# An antibody Fv against a Marinifilaceae RNA-binding protein

The starting design is an antibody Fv that sits against a largely helical surface of an RNA-binding protein from Marinifilaceae. All structures and binding effects described here are computed, and none has been measured.

Target sequence: MRRSNTKKIDELIRQVLKENNLDGRLKEYELVNSWEKVIGKSVANATTEIYIRNRKLFVKVRSSVIRNELIMIREGLIRALNREAQANIIDDIVVR

Starting design: VH: EVQLVQSGAEVKKPGESLRISCKGSGYSSDDYSITWVRQMPGKGLEWMGRIDFLDSITNYSPSFQGHVTISADKSISTAYLQWSSLKASDTAMYYCARSAFFILQYLDYWGQGTLVTVSS VL: DIQMTQSPSSLSASVGDRVTITCRASQSGIGLLNWYQQKPGKAPKLLIYATSRLQSGVPSRFSGSGSGTDFTLTISSLQPEDFATYYCQQVSFMGTLTFGQGTKVEIK

Computed backbone of the complex, before any changes:
């Protein structure tokens, strides 16, 4: 009974988001929330800022080694994050 | 100069515990991980797991999860590999290696190895 | 899980020969690959990182190439000191590290 009500509420929420052009912003949120799953706990714990603006993922890390690693794998990382979000949300990663 | 110095060879019996060590020097410990690699006699290299000195987060190979414990003492730049109960199949050379990158995990400096022999 | 398969498992070659070793991943990891040399009784030594970048102190006769799931280590002119076993290694995005089974190079 509770699961049935949850599925109906989820469907209504998605419909409202689609009708109000908010579906893309939900996918952005999902992409950001998948960061730890894609990159691992150590990098996620070193991440101090992460957000999307203008189809770019902005990431700040407290380690210069991790920053350089993220730059080296940028293209593969873009593909992995978009795959987790099941949409083409970002086309670049900016590491600072 | 970067160096990784491992503890000496060990001869043990099945069921005994063991902890071996890997001490790093010549670099800033906050920006690296230490990986443990097993090489059984006449066999290839096997990744066991790694530890990040910055936050002591570990990642284990599924093959070694629950069989070994990887830990570190950041104050002395030392990583450890520990068995609570050795098996004869644990007879192998054990290497530690440093990664200059946490994600790419290329192993640029290696310890000299610690030979562990487990026999009845 | 990414499986790494090296080819060949062993080979014999003469000094001066061009030697090619391939490494195939069952699926793409982070997209970059590392190569190690191990001589008998010694710890492995990094040769090439990030697919094609030569580690400091490694002779220029060693080179690496490839992308995706297919990678190659080349020794342009084999020398007597190149007798060793060579390993490829890749990392998944989930942080799992995988070595190939190794390629033993014997010099005749």

Numbering runs sequentially along each chain and follows no antibody scheme. Binder residues are marked VH or VL, and unmarked residues belong to the target.

CDR-H3 occupies the middle of the site. VH I103 nestles among I39, V43, E69, L70 and I73, and its backbone, like that of VH F102, hydrogen-bonds to E69. Around it, VH F101 rests on V65 and E69, VH F102 on I66, and VH L104 on M72. To one side, VH D31 touches V65 and hydrogen-bonds to S63, while VH D52 meets S42 and VH I57 meets K41.

From the light chain, VL F93 covers a patch formed by V38, I73, G76, L77 and A80. VL I30 lies against I73, and VL R53 against M72. Each design below is built from and compared with the baseline, meaning the best design so far.

## CDR-L1 and the heavy-chain loops

What does I to F at position 30 of VL do? Predicted binding is unchanged, so the baseline stays. This CDR-L1 residue touches I73 with either side chain, and the ring finds no new partner. VL F93 loses contact with G76 and L77, apparently at little net cost.

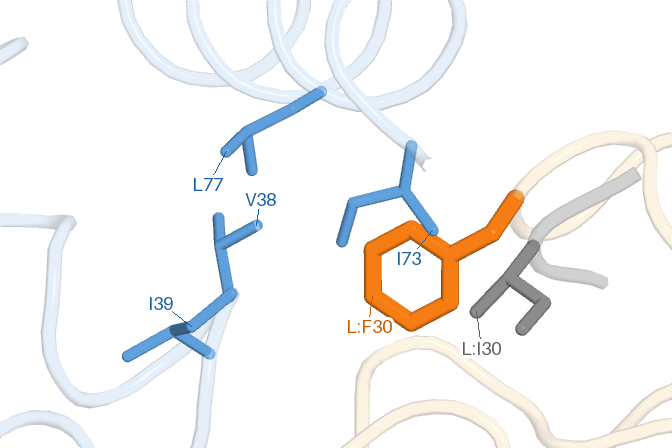
I to F at VL position 30 near target V38, I39, I73 and L77, with the old side chain gray, the new one orange and target residues blue. Dashes in these pictures mark polar contacts in a single prediction; the description keeps to bonds found in a majority of the models.

How does F to Y at position 102 of VH fare? The substitution is predicted to be neutral and is not kept. In CDR-H3, tyrosine preserves the I66 contact and the backbone hydrogen bond to E69, and also reaches S42. VL L32 comes to rest on M72. These additional contacts bring no clear advantage.

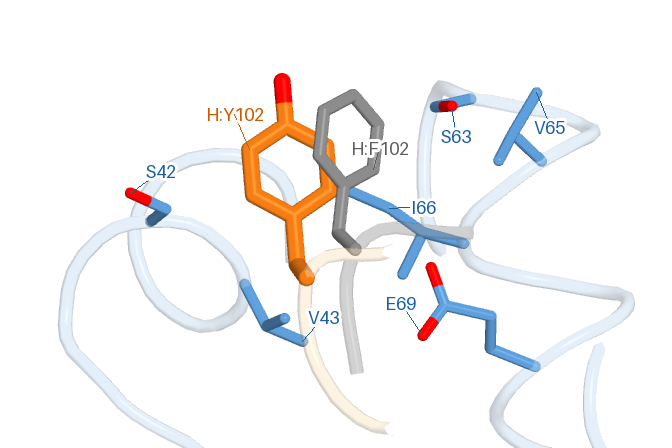
F to Y at VH position 102, with target S42, V43, S63, V65, I66 and E69.

What follows from L to K at position 54 of VH? The modelled interface improves, and this design becomes the baseline. The CDR-H2 leucine has no lasting contact with the target, whereas lysine lies near R62. Two positive charges should repel, so that pairing does not explain the gain.

Elsewhere, VH D55 gains a hydrogen bond to N45, and VL L32 settles against M72. The latter also happens in the neutral tyrosine design, which suggests that the benefit comes more from how CDR-H2 sits.

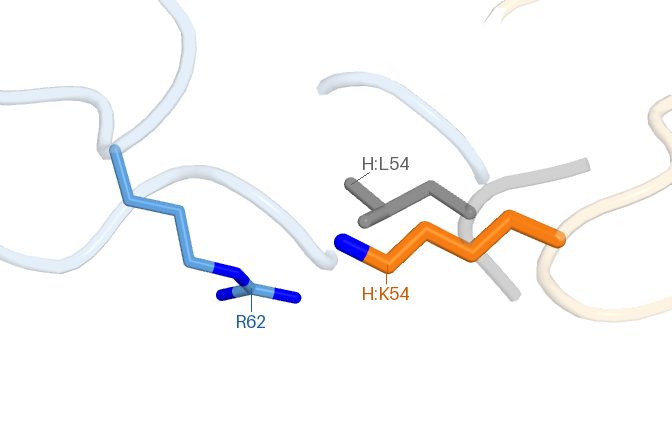
L to K at VH position 54, with target R62.

What happens with F to E at position 102 of VH? Predicted binding is reduced, and the substitution is dropped. Glutamate still touches I66, but the backbone hydrogen bond to E69 disappears. VH D55 also loses its bond to N45, and VH K54 is no longer close to R62. A carboxylate is probably a poor match for a spot bordered by hydrophobic I66 and acidic E69.

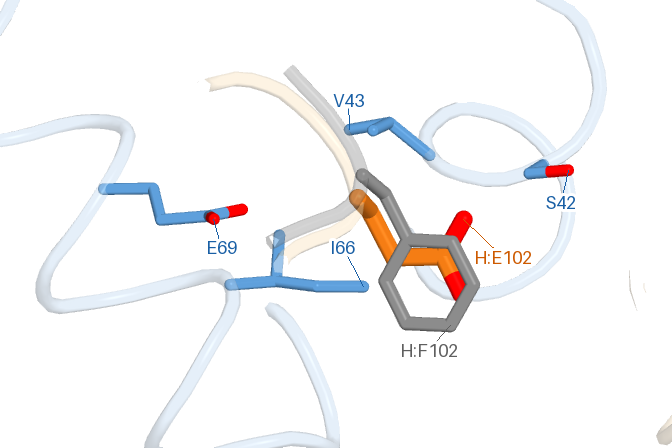
F to E at VH position 102, with target S42, V43, I66 and E69.

And F to L at position 102 of VH? This is predicted to be beneficial, and it joins VH K54 in the baseline. Leucine makes the same contacts as phenylalanine, meeting I66 and keeping the backbone bond to E69, while VH D52 regains close contact with S42. A smaller hydrophobic side chain may suit I66 while leaving room for CDR-H2 to settle.

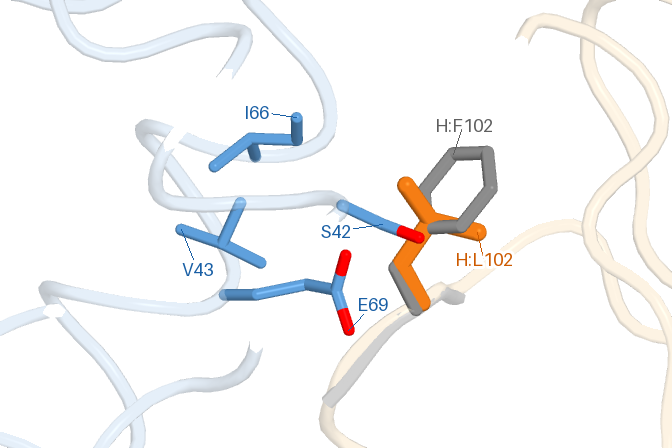
F to L at VH position 102, with target S42, V43, I66 and E69.

## Around M72, I73 and N45

What is the effect of A to F at position 50 of VL? The modelled interface deteriorates sharply, so alanine stays. This CDR-L2 alanine only grazes M72. With phenylalanine, the complex cannot be placed reliably, leaving no new contacts to interpret. One plausible inference is that the space beside M72 is too tight for a ring.

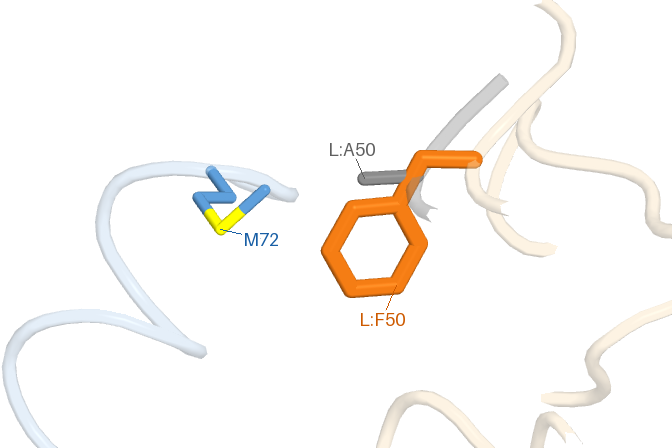
A to F at VL position 50, with target M72.

What about D to N at position 55 of VH together with I to L at position 30 of VL? Predicted binding is greatly reduced, and neither is retained. The aspartate hydrogen-bonds to N45, but asparagine merely brushes S42 and N45, and VH D52 loses its close fit against S42. VL L30 still meets I73, although VL F93 slips off I73 and G76.

An amide is a weaker hydrogen-bond acceptor than a carboxylate, which may matter at N45. Both sides of the interface change, however, so the loss cannot be assigned to either substitution.

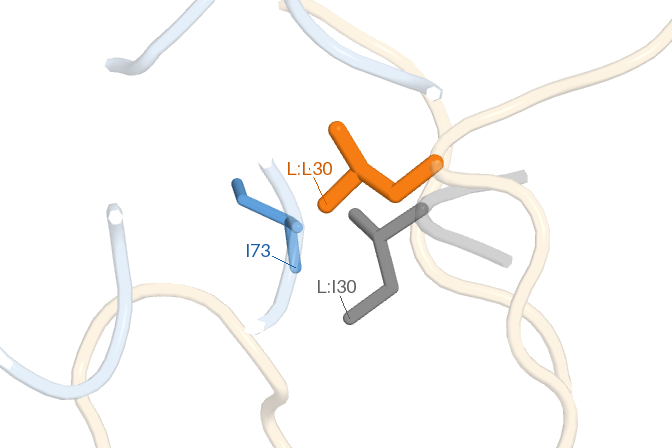
I to L at VL position 30, one of this design's two substitutions, with target I73.

How does the design respond to L to A at position 32 of VL? The substitution is predicted to be strongly deleterious and is discarded. The CDR-L1 leucine lies against M72, while alanine makes no sustained contact with the target. Methionine offers a flexible nonpolar surface, and a methyl group seems too short to cover it. Leucine may also help support the surrounding loops.

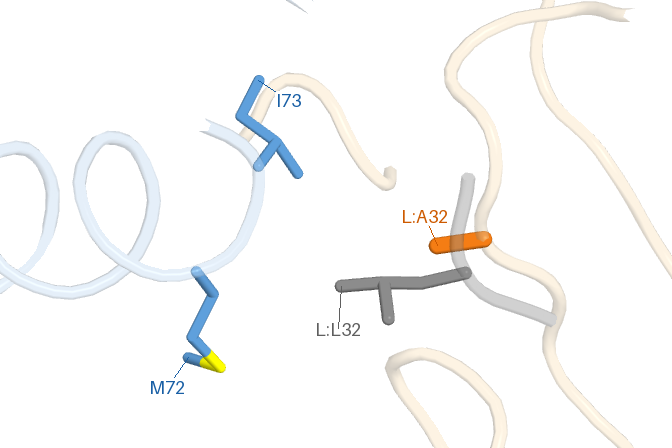
L to A at VL position 32, with target M72 and I73.

## The heavy chain beside S42

What comes of L to Y at position 102 of VH? The modelled interface deteriorates, and leucine remains. Tyrosine again touches S42 and I66, but this time the backbone bond to E69 is missing. VH D52 loses its close contact with S42, and VH D55 its bond to N45.

This agrees with the earlier designs, in which tyrosine matches phenylalanine and leucine surpasses it. The larger ring may compete with CDR-H2 for the space around S42.

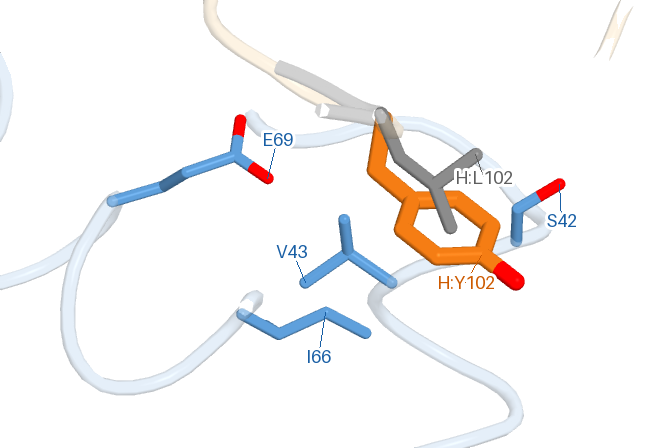
L to Y at VH position 102, with target S42, V43, I66 and E69.

Where does D to S at position 52 of VH lead? Predicted binding is reduced, leaving the baseline as it is. The CDR-H2 aspartate both rests against S42 and hydrogen-bonds to it, while serine holds no consistent contact. The bond from VH D55 to N45 also goes, as does the contact between VH F101 and V65. Serine can form hydrogen bonds, but here it probably lacks the reach.

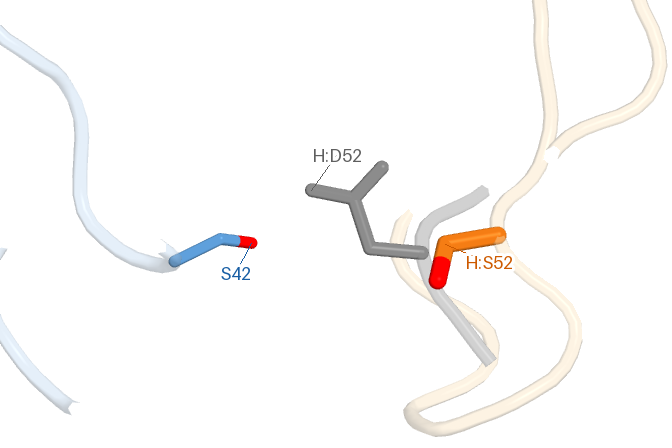
D to S at VH position 52, with target S42.

## CDR-L3 and CDR-L1

What does F to I at position 93 of VL bring? Predicted binding is much reduced, and phenylalanine is retained. Its ring spans V38, I73, G76, L77 and A80, whereas the isoleucine design yields no trustworthy model of the complex. The small residues G76 and A80 probably leave a shallow hollow that a flat ring fills better than a shorter, branched side chain.

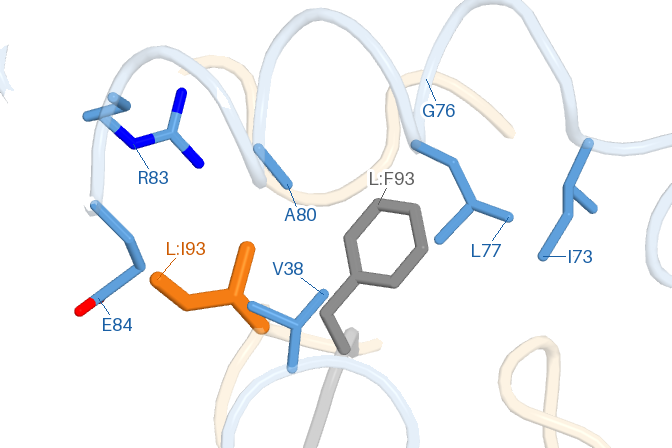
F to I at VL position 93, with target V38, I73, G76, L77, A80, R83 and E84.

How does I to N at position 30 of VL compare? It is predicted to be neutral and is not carried forward. Asparagine touches I73 as isoleucine does, and VL L32 now reaches I73 too. Since both an aromatic ring and a small amide are tolerated, this position seems to depend little on hydrophobicity.

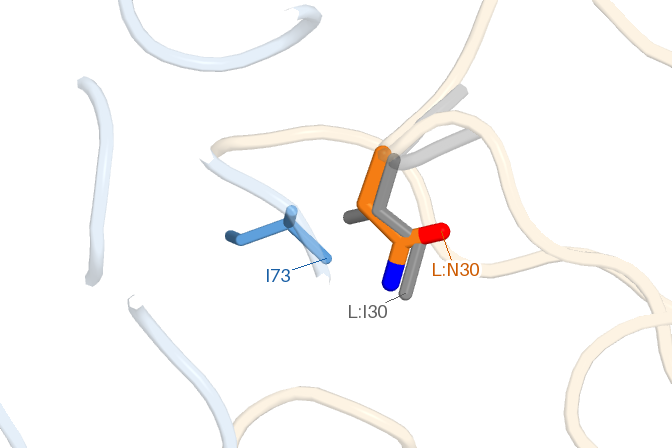
I to N at VL position 30, with target I73.

What results from M to Q at position 94 of VL? The modelled interface deteriorates, so methionine is kept. This CDR-L3 methionine leans on K37, and glutamine replaces that contact with a hydrogen bond to the K37 backbone. In the heavy chain, VH D52 loses its close fit with S42, and VH D55 its bond to N45. The new bond may not repay the lost nonpolar contact, and it may shift how the whole Fv sits.

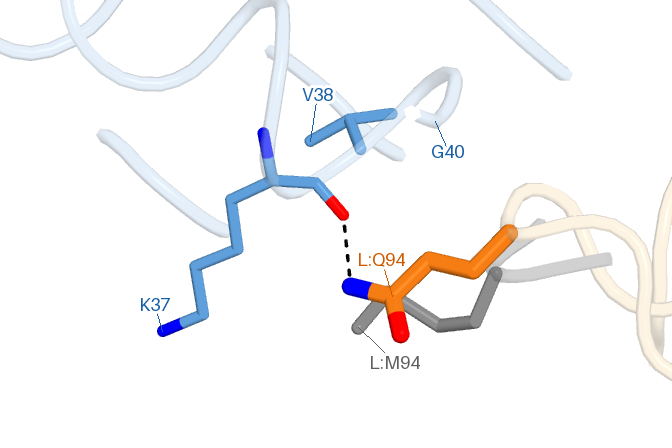
M to Q at VL position 94, with target K37, V38 and G40.

## CDR-H3 together with the light chain

How do F to W at position 101 of VH and I to L at position 30 of VL perform together? The pair is predicted to be deleterious and is set aside. Phenylalanine touches V65 and E69, while tryptophan keeps E69 and trades V65 for M72. VL L30 stays on I73, but VL F93 loses I73, G76 and L77.

VL F93 is disturbed in both designs containing VL L30. That is suggestive, but the leucine is never tried alone, and the bulkier tryptophan could also be responsible.

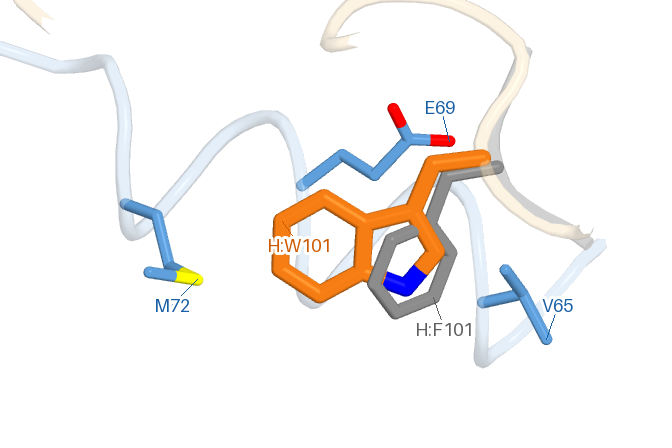
F to W at VH position 101, one of this design's two substitutions, with target V65, E69 and M72.

What of A to T at position 100 of VH combined with F to W at position 93 of VL? The modelled interface deteriorates severely, and the baseline stands. The alanine only skims V65, whereas threonine presses against E69 and hydrogen-bonds to it. Tryptophan covers V38, G76, L77 and A80 but misses I73.

The heavy-chain contacts rearrange as well. VH F101 leaves V65 and E69 for S42, VH L102 gains V43 but loses its backbone bond to E69, and VH D31 regains its bond to S63. The new contacts may come at the expense of the fit around E69 and I73, though the two substitutions cannot be judged separately.

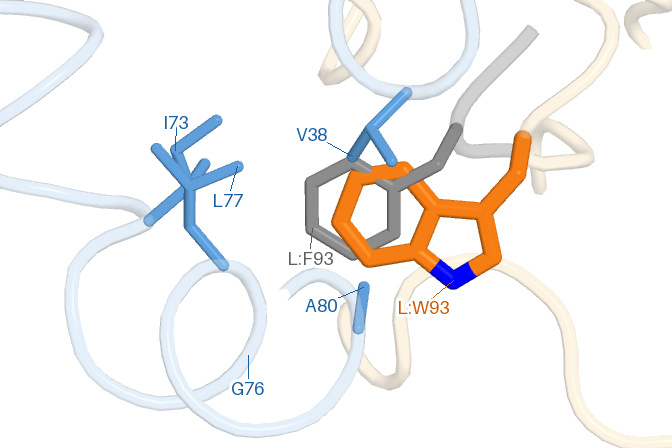
F to W at VL position 93, one of this design's two substitutions, with target V38, I73, G76, L77 and A80.

What happens when F to H at position 101 of VH accompanies R to K at position 53 of VL? Predicted binding is improved, and both enter the baseline. Histidine keeps the contact with E69 but gives up V65. In CDR-L2, lysine only brushes M72, which arginine lies firmly against.

The contacts do not explain the gain. A polar imidazole may be a better neighbor for E69 than a phenyl ring, but neither substitution is tested alone, so the credit belongs to the pair.

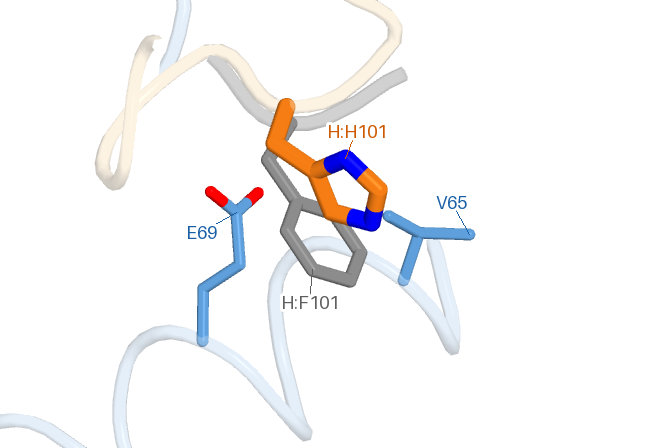
F to H at VH position 101, one of this design's two substitutions, with target V65 and E69.

## The complete interface

The best design overall carries L to K at position 54, F to H at position 101 and F to L at position 102 of VH, plus R to K at position 53 of VL. Its predicted binding is greatly improved over the starting design, although confidence in the modelled interface is only moderate.

Final design: VH: EVQLVQSGAEVKKPGESLRISCKGSGYSSDDYSITWVRQMPGKGLEWMGRIDFKDSITNYSPSFQGHVTISADKSISTAYLQWSSLKASDTAMYYCARSAHLILQYLDYWGQGTLVTVSS VL: DIQMTQSPSSLSASVGDRVTITCRASQSGIGLLNWYQQKPGKAPKLLIYATSKLQSGVPSRFSGSGSGTDFTLTISSLQPEDFATYYCQQVSFMGTLTFGQGTKVEIK

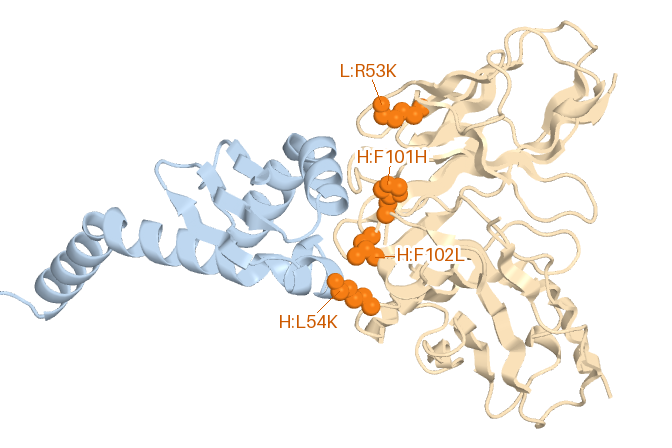
The whole final complex, with the target pale blue, the binder pale orange and the side chains that differ from the start shown as orange spheres.

## What this target wants from a binder

The predictions favor a hydrophobic center with backbone hydrogen bonds to E69, which in the final model come from VH L102, VH I103 and VH L104. VH I103 fills the space among I39, V43, L70 and I73, and VH L104 lies against M72, though neither is varied here. At VH position 102, leucine is preferred to aromatic or acidic side chains.

In the light chain, they favor phenylalanine at position 93 over the V38 to A80 patch, leucine at position 32 against M72, methionine at position 94 beside K37, and a small residue at position 50. VL position 30 tolerates phenylalanine or asparagine in place of isoleucine.

At the polar edge, they favor VH D52 bonded to S42 and VH D55 bonded to N45, a bond that is lost in several of the poorer designs. VH K54 is favored despite the nearby R62, and VH H101 with VL K53 is favored as a pair.

The predictions argue against bulk at VL position 50, shortening VL L32 or VH D52, and giving up the ring of VL F93. They also discourage gaining a new hydrogen bond at the cost of the established fit around E69, S42 and N45.